User: The target is the cytosolic fatty-acid binding proteins domain-containing protein from Paragonimus.

Target sequence: MRNELVKCTYVHIQTIRRTPLDLNTLFDLEVANYIKRGPIQSDVSTTVLDCLNRKSTTMSAFLGSWKLKSSDNFDAVLQKLGVNVVKRKLITSTKPEVTFTMDGDKMTMKTCSALKTTTITFEFGKEFDEHTADDRDVKSTVTKESENKLVHVQKHPDSVTTTIREVSGDTMTATVTVGDVKAVNTYHKE

Starting minibinder: SELMYENFSKMTTKELRQYKKDVEKEIDDLESREELSEDEENYLRMLRIQRRILKKVLRENAARQ

Modelled complex:
Amino acid sequence: MRNELVKCTYVHIQTIRRTPLDLNTLFDLEVANYIKRGPIQSDVSTTVLDCLNRKSTTMSAFLGSWKLKSSDNFDAVLQKLGVNVVKRKLITSTKPEVTFTMDGDKMTMKTCSALKTTTITFEFGKEFDEHTADDRDVKSTVTKESENKLVHVQKHPDSVTTTIREVSGDTMTATVTVGDVKAVNTYHKE
Amino acid sequence: SELMYENFSKMTTKELRQYKKDVEKEIDDLESREELSEDEENYLRMLRIQRRILKKVLRENAARQ
């Protein structure tokens, strides 16, 4: 009975996934074995199948590397955050690369530029400590609004910075708001 | 550096002189420290590039007088 559920689950997983499963875990191998023999339905097998399927498709539109192509009004946001003119001119003269990866329930966002590399790792909806590229210590939450939309809120005693990231095809927009000041940074997929 | 050069070419000579003083002040501050983080080293490198480009643009502006 257990072997037939694993074999049935394995065939279903292989049919519906567009990316390879990591089959090196002992639990995934047991599930794979149940898939091969056909359906013996159980709550455990159905739950594992749903988890594996969901993991393989989560946030796929964001994953990979994105290069800054254009920026609108970002100098004004930096000025609102108290960044001096020398740093603002340097920052706005760079074209950073942003890379998203997923590992389980955690997303990692790495931002690389000639000035600085920052990396944050987080679970959606769970507050974490972030040291920002502009040297603020903030309490941050990243919320998944959809598979194509992330909302990043950075709370500091003096201000709140909100960045909405939206993906459409090979374009990602990052809309940054601080008080009444708004900027739009546009990235293209690499 | 092409983007920096283009941005500086749009500034007046007066603005460029003031900006160069601001850049040199930041360089002097960083160079006075006993050690720099990796981010501070990258910042200093970029400031030195800007100073070089600013000197070039200011020389070119002076040649047009």

Model: All structures and binding outcomes here are predictions from modelled complexes, not measurements.

User: The binder's Leu47, in its third helix, rests against the target's Leu90. How does L47A alter the way the binder recognises the target?

Model: Predicted recognition improves, so this mutant becomes the baseline. Ala47 only grazes Leu90, but the binder's Asp22 now meets the target's Val85, and its Tyr43 reaches the target's Val86. Trimming the side chain may let the binder settle closer to the target helix.

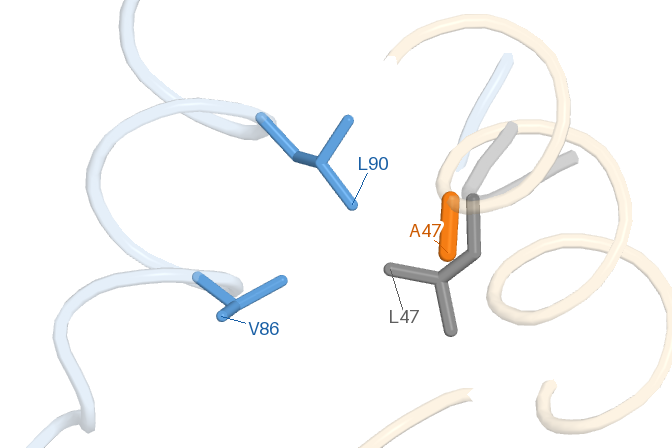
L47A beside the target's Val86 and Leu90, with the old side chain gray, the new one orange and target residues blue. Each close-up shows one of several predicted models, with close polar atoms joined by dashes; the text goes by what most predictions agree on, which may be fewer bonds.

User: Tyr19, in the binder's second helix, touches the target's Val85, Val86 and Lys89. With Y19I, is binding tightened or loosened?

Model: Tightened, according to the model, and the baseline now carries both L47A and Y19I. Ile19 keeps only the Lys89 contact. However, the binder's Phe8 now also meets that lysine, and its Gln50 hydrogen-bonds to the backbone of the target's Val86. Removing the bulky ring probably lets these other residues engage.

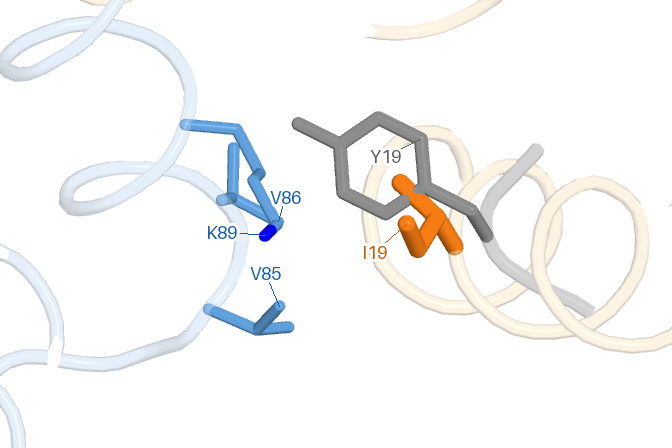
Y19I with the target's Val85, Val86 and Lys89.

User: Leu3, in the binder's first helix, lies against the target's Ser93. Tell me whether L3V leaves binding better or worse than the baseline.

Model: Neither; predicted binding is about equal, and the baseline stays. Val3 still touches Ser93, so a smaller nonpolar side chain seems sufficient.

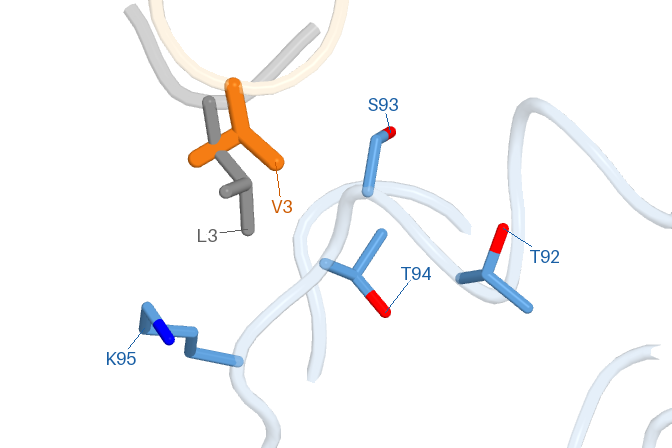
L3V with the target's Thr92, Ser93, Thr94 and Lys95.

User: The binder's Glu26, in the second helix, contacts the target's Val86. Any binding benefit from E26D?

Model: None. It is a severe predicted liability, and the model cannot place the binder reliably. Aspartate keeps the charge but is one carbon shorter, so it may lack the reach to lie along Val86.

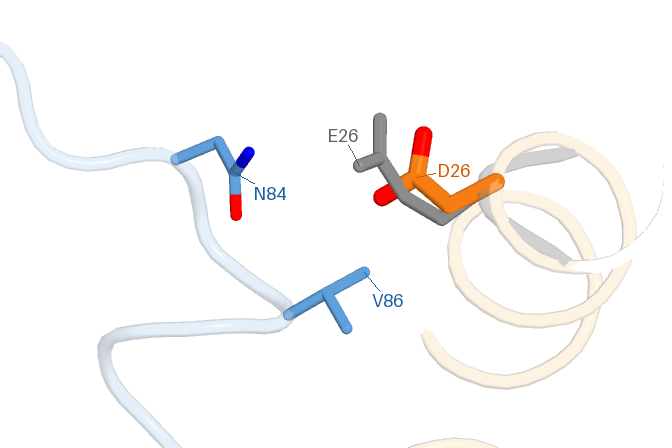
E26D laid onto the baseline's pose, with the target's Asn84 and Val86.

User: Asp22, in the same binder helix, touches the target's Val85. What does D22Y do to recognition?

Model: Predicted recognition worsens sharply, leaving no trustworthy binding arrangement. An aromatic ring might seem a good partner for valine, but the position may need aspartate's small size, its charge or both.

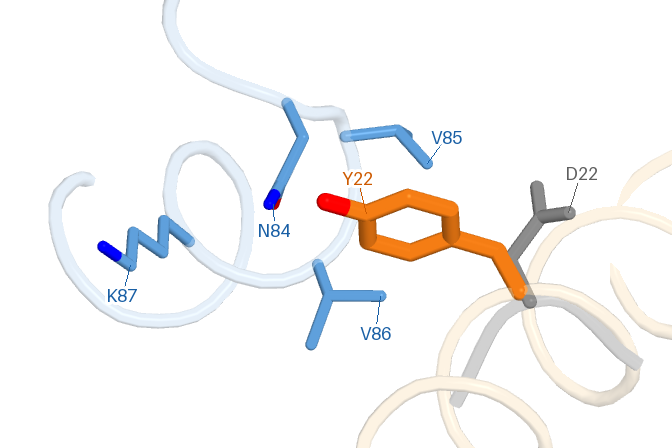
D22Y laid onto the baseline's pose, with the target's Asn84, Val85, Val86 and Lys87.

User: The binder's Phe8, in the first helix, leans on the target's Lys89. Does F8L tighten or loosen binding?

Model: It loosens it, going by the prediction. Leu8 still touches Lys89. The binder gains hydrogen bonds from Asn7 to the target's Ser93 and from Glu26 to the target's Asn84, and its Asn42 rests on the target's Leu115. Yet its Asp22 loses the target's Val85, and its Tyr43 loses the target's Val86. The flat ring may support the lysine's carbon chain better, and the extra hydrogen bonds apparently do not compensate.

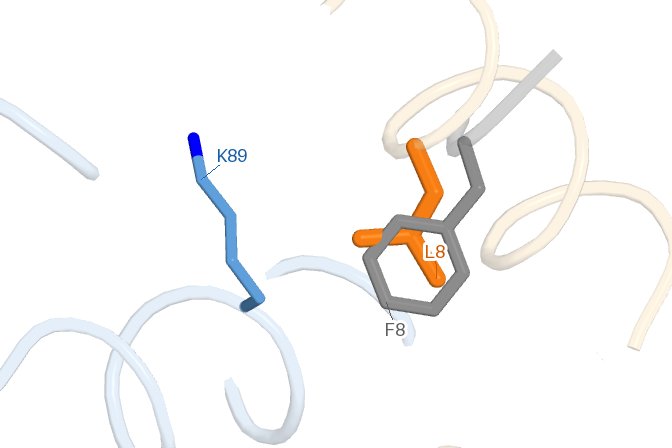
F8L with the target's Lys89.

User: Met4, also in the binder's first helix, contacts the target's Ser93. Is M4H better or worse than the baseline?

Model: Far worse in the prediction, with the binder's placement left uncertain. Methionine is flexible and nonpolar, and histidine's rigid, polar ring may be unable to mould itself to the same surface.

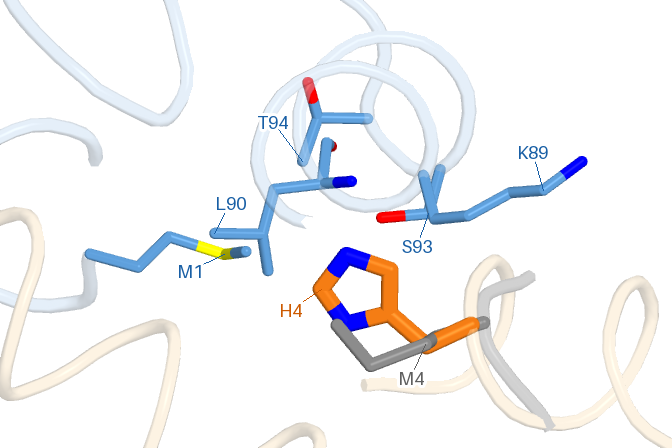
M4H laid onto the baseline's pose, with the target's Met1, Lys89, Leu90, Ser93 and Thr94.

User: Back to the binder's Leu3, against the target's Ser93. Does L3K bring any binding benefit?

Model: None. The predicted cost is large, and no convincing complex emerges. Since valine is tolerated, the likely trouble is lysine's length or its positive charge, which the target's nearby Lys95 could repel.

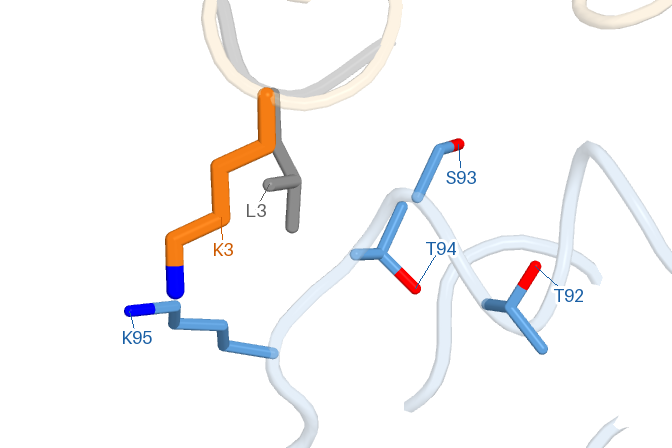
L3K laid onto the baseline's pose, with the target's Thr92, Ser93, Thr94 and Lys95.

User: Gln50, in the binder's third helix, hydrogen-bonds to the target's Val86 backbone and touches its Leu90. How does Q50L alter recognition?

Model: Modelled recognition worsens. Leu50 keeps the Leu90 contact but cannot make the hydrogen bond, and the binder's Phe8 loses the target's Lys89. Glutamine's amide probably anchors the binder in a way that nonpolar contact alone cannot.

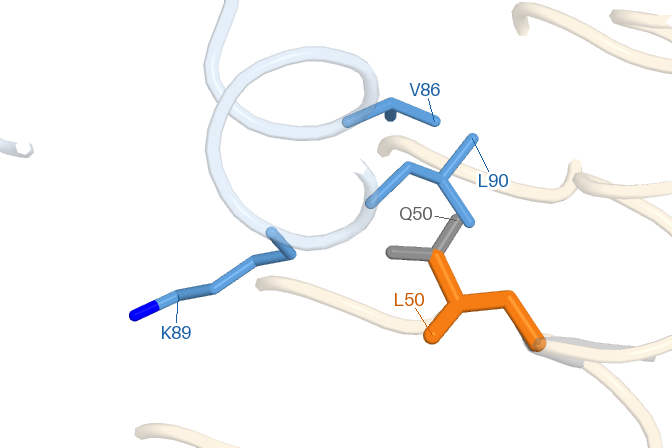
Q50L with the target's Val86, Lys89 and Leu90.

User: With E26R, arginine replaces the binder glutamate that touches the target's Val86. Is binding tightened or loosened?

Model: Greatly loosened, the model suggests, and it finds no dependable fit. Arginine is larger and reverses the charge, which may be unwelcome near the target's Lys87.

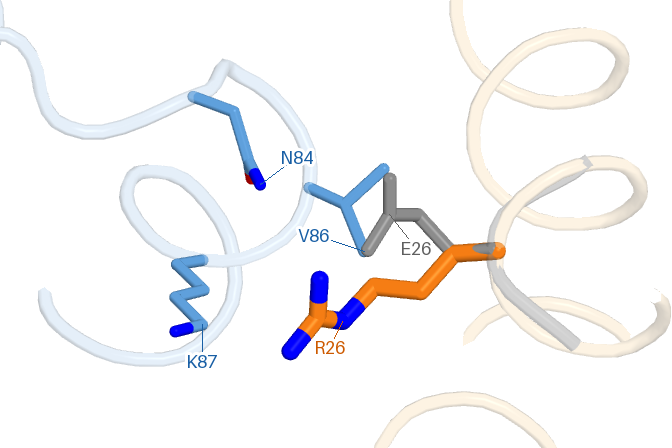
E26R laid onto the baseline's pose, with the target's Asn84, Val86 and Lys87.

User: Glu38, in the binder's third helix, makes no lasting contact with the target. Tell me whether E38G leaves binding better or worse.

Model: Neither; computed binding looks about equal, so the substitution is not kept. Gly38 has no consistent contact either. Glycine can destabilise a helix, but any such cost does not show in this outcome.

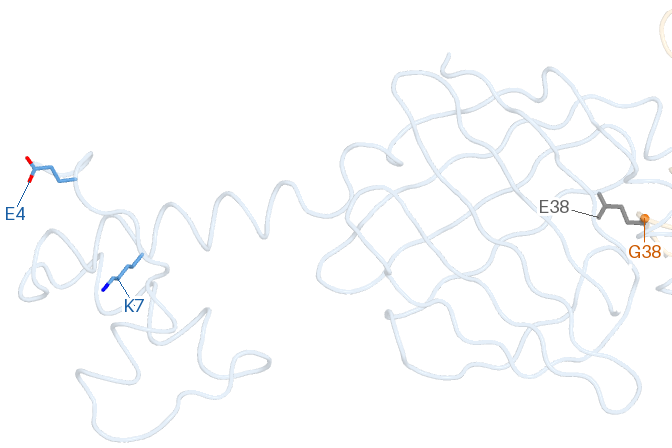
E38G with the target's Glu4 and Lys7.

User: Any benefit from E26K, which puts lysine in place of the binder's glutamate beside the target's Val86?

Model: None. It is expected to be a major liability, with no credible bound position. Lysine has a carbon chain that could lie against valine, so this result, like arginine's, suggests that positive charge is unsuitable here.

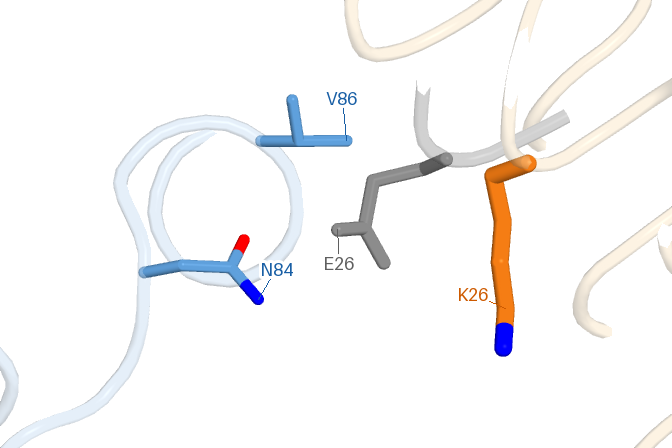
E26K with the target's Asn84 and Val86.

User: The binder's Val23, in the second helix, also touches the target's Val86. How does V23E change recognition?

Model: Predicted recognition is essentially unchanged, and the baseline stands. Glu23 still touches Val86, presumably through its carbon chain. The binder's Glu26 and Arg45 gain hydrogen bonds to the target's Asn84 and Ala114 backbone, respectively, and its Asn42 rests on the target's Leu115. Meanwhile, the binder's Asp22, Tyr43 and Met46 lose the target's Val85, Val86 and Leu90, in that order. The gains and losses seem to cancel.

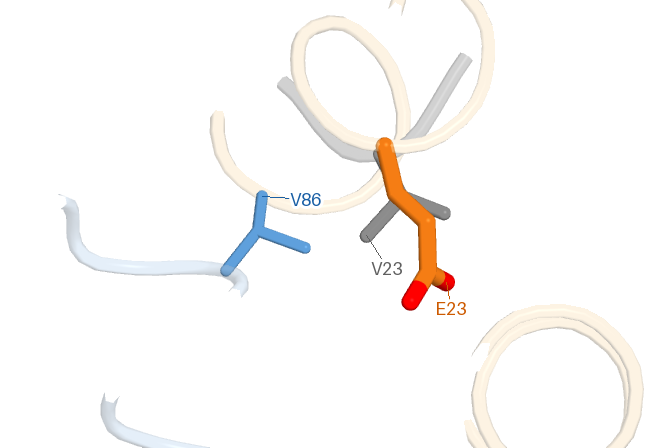
V23E with the target's Val86.

User: D22L swaps the binder's aspartate next to the target's Val85 for leucine. Does binding tighten or loosen?

Model: It loosens greatly in the prediction, and the binding geometry becomes unreliable. Leucine, like tyrosine, adds bulk and removes the charge, so either could be responsible. The Val85 contact alone does not explain the preference for aspartate.

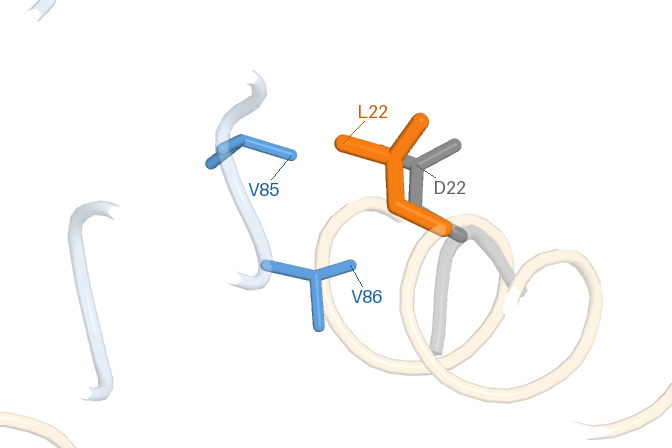
D22L laid onto the baseline's pose, with the target's Val85 and Val86.

User: E26Q turns the binder's acid beside the target's Val86 into an amide. Is that better or worse than the baseline?

Model: Much worse, as modelled, with no clear way of docking. Glutamine keeps the length without the charge, while aspartate keeps the charge without the length. The position therefore seems to need both, although the baseline shows no salt bridge there to account for it.

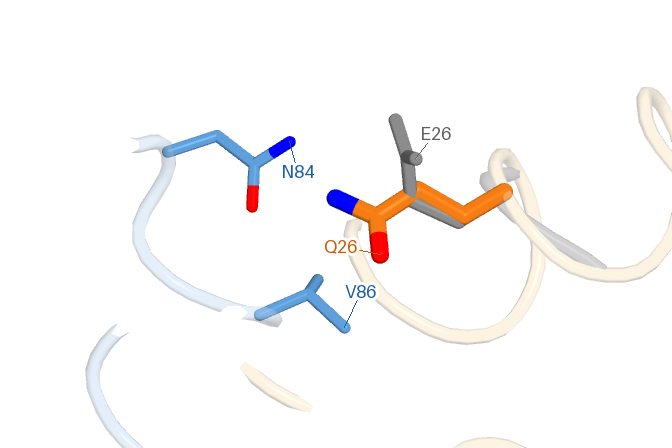
E26Q laid onto the baseline's pose, with the target's Asn84 and Val86.

User: The binder's Gln50 bonds to the target's Val86 backbone and lies against its Leu90. Any binding benefit from Q50R?

Model: None. The predicted penalty is heavy, and the model cannot settle on a complex. Arginine can donate hydrogen bonds, but it may be too long, and it brings positive charge toward the target's Lys87 and Lys89. Together with the leucine result, this points to a neutral, polar side chain of moderate size.

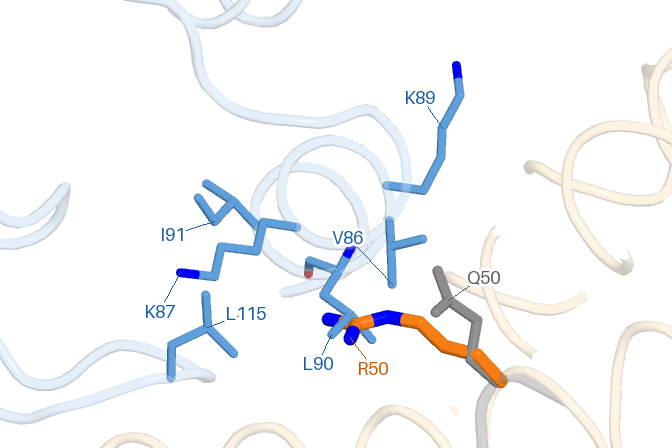
Q50R laid onto the baseline's pose, with the target's Val86, Lys87, Lys89, Leu90, Ile91 and Leu115.

User: Tyr43, in the binder's third helix, spans the target's Val86, Lys87 and Leu90. How does Y43K alter recognition?

Model: Predicted recognition worsens drastically, and the binder has no well-defined position. Lysine probably cannot replace the ring's broad cover of Val86 and Leu90, and it would put like charge next to Lys87.

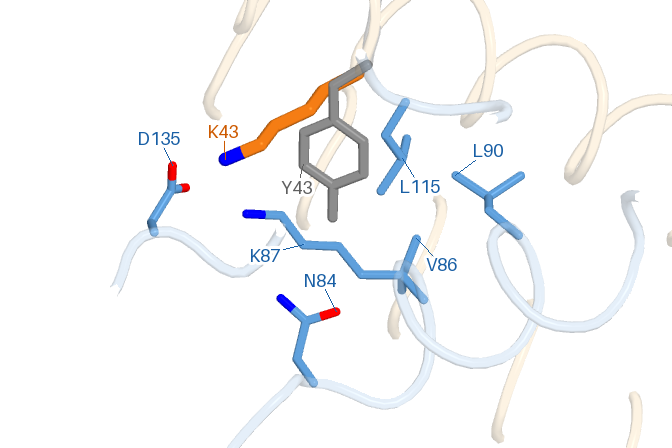
Y43K laid onto the baseline's pose, with the target's Asn84, Val86, Lys87, Leu90, Leu115 and Asp135.

User: Which design comes out best overall?

Model: The one carrying just L47A and Y19I. It is predicted to bind far better than the starting design, and its interface is modelled with confidence.

Final sequence: SELMYENFSKMTTKELRQIKKDVEKEIDDLESREELSEDEENYLRMARIQRRILKKVLRENAARQ

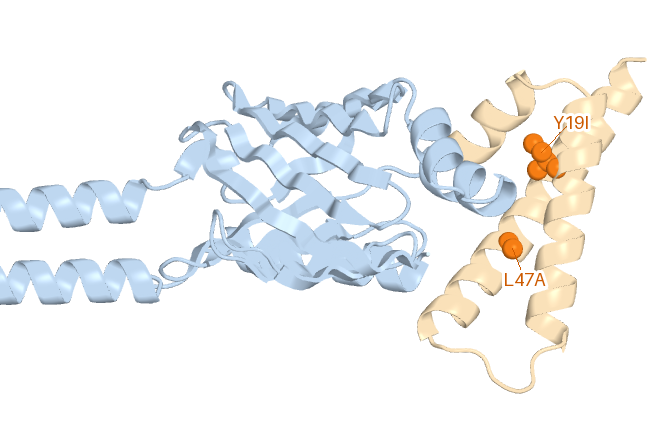
The whole final complex, with the target pale blue, the binder pale orange and the side chains that differ from the start as orange spheres.

User: What does this target want from a binder?

Model: The predictions favor a close fit along the target helix from Val85 to Ser93, centred on Val86, Lys89 and Leu90. On the binder, that means aromatic rings at Tyr43 and Phe8, a backbone-bonding amide at Gln50, and the acids Asp22 and Glu26, with glutamate's full length at 26. Position 3 takes leucine or valine, and position 4 prefers methionine to histidine. Less bulk is favored at 47 and 19, where alanine and isoleucine appear to let other residues engage.

The binder's Asp39, Asn42 and Met46 also reach the target loop from Ala114 to Lys116, though their preferences are untested. Positions 23 and 38 each tolerate the substitution tried.

The predictions argue against positive charge at binder positions 3, 26, 43 and 50, plausibly because this target surface is already rich in lysine. They also disfavor large nonpolar groups at 22 and leucine at 8 or 50, even where the substitution seems a natural match for the nearby target residue.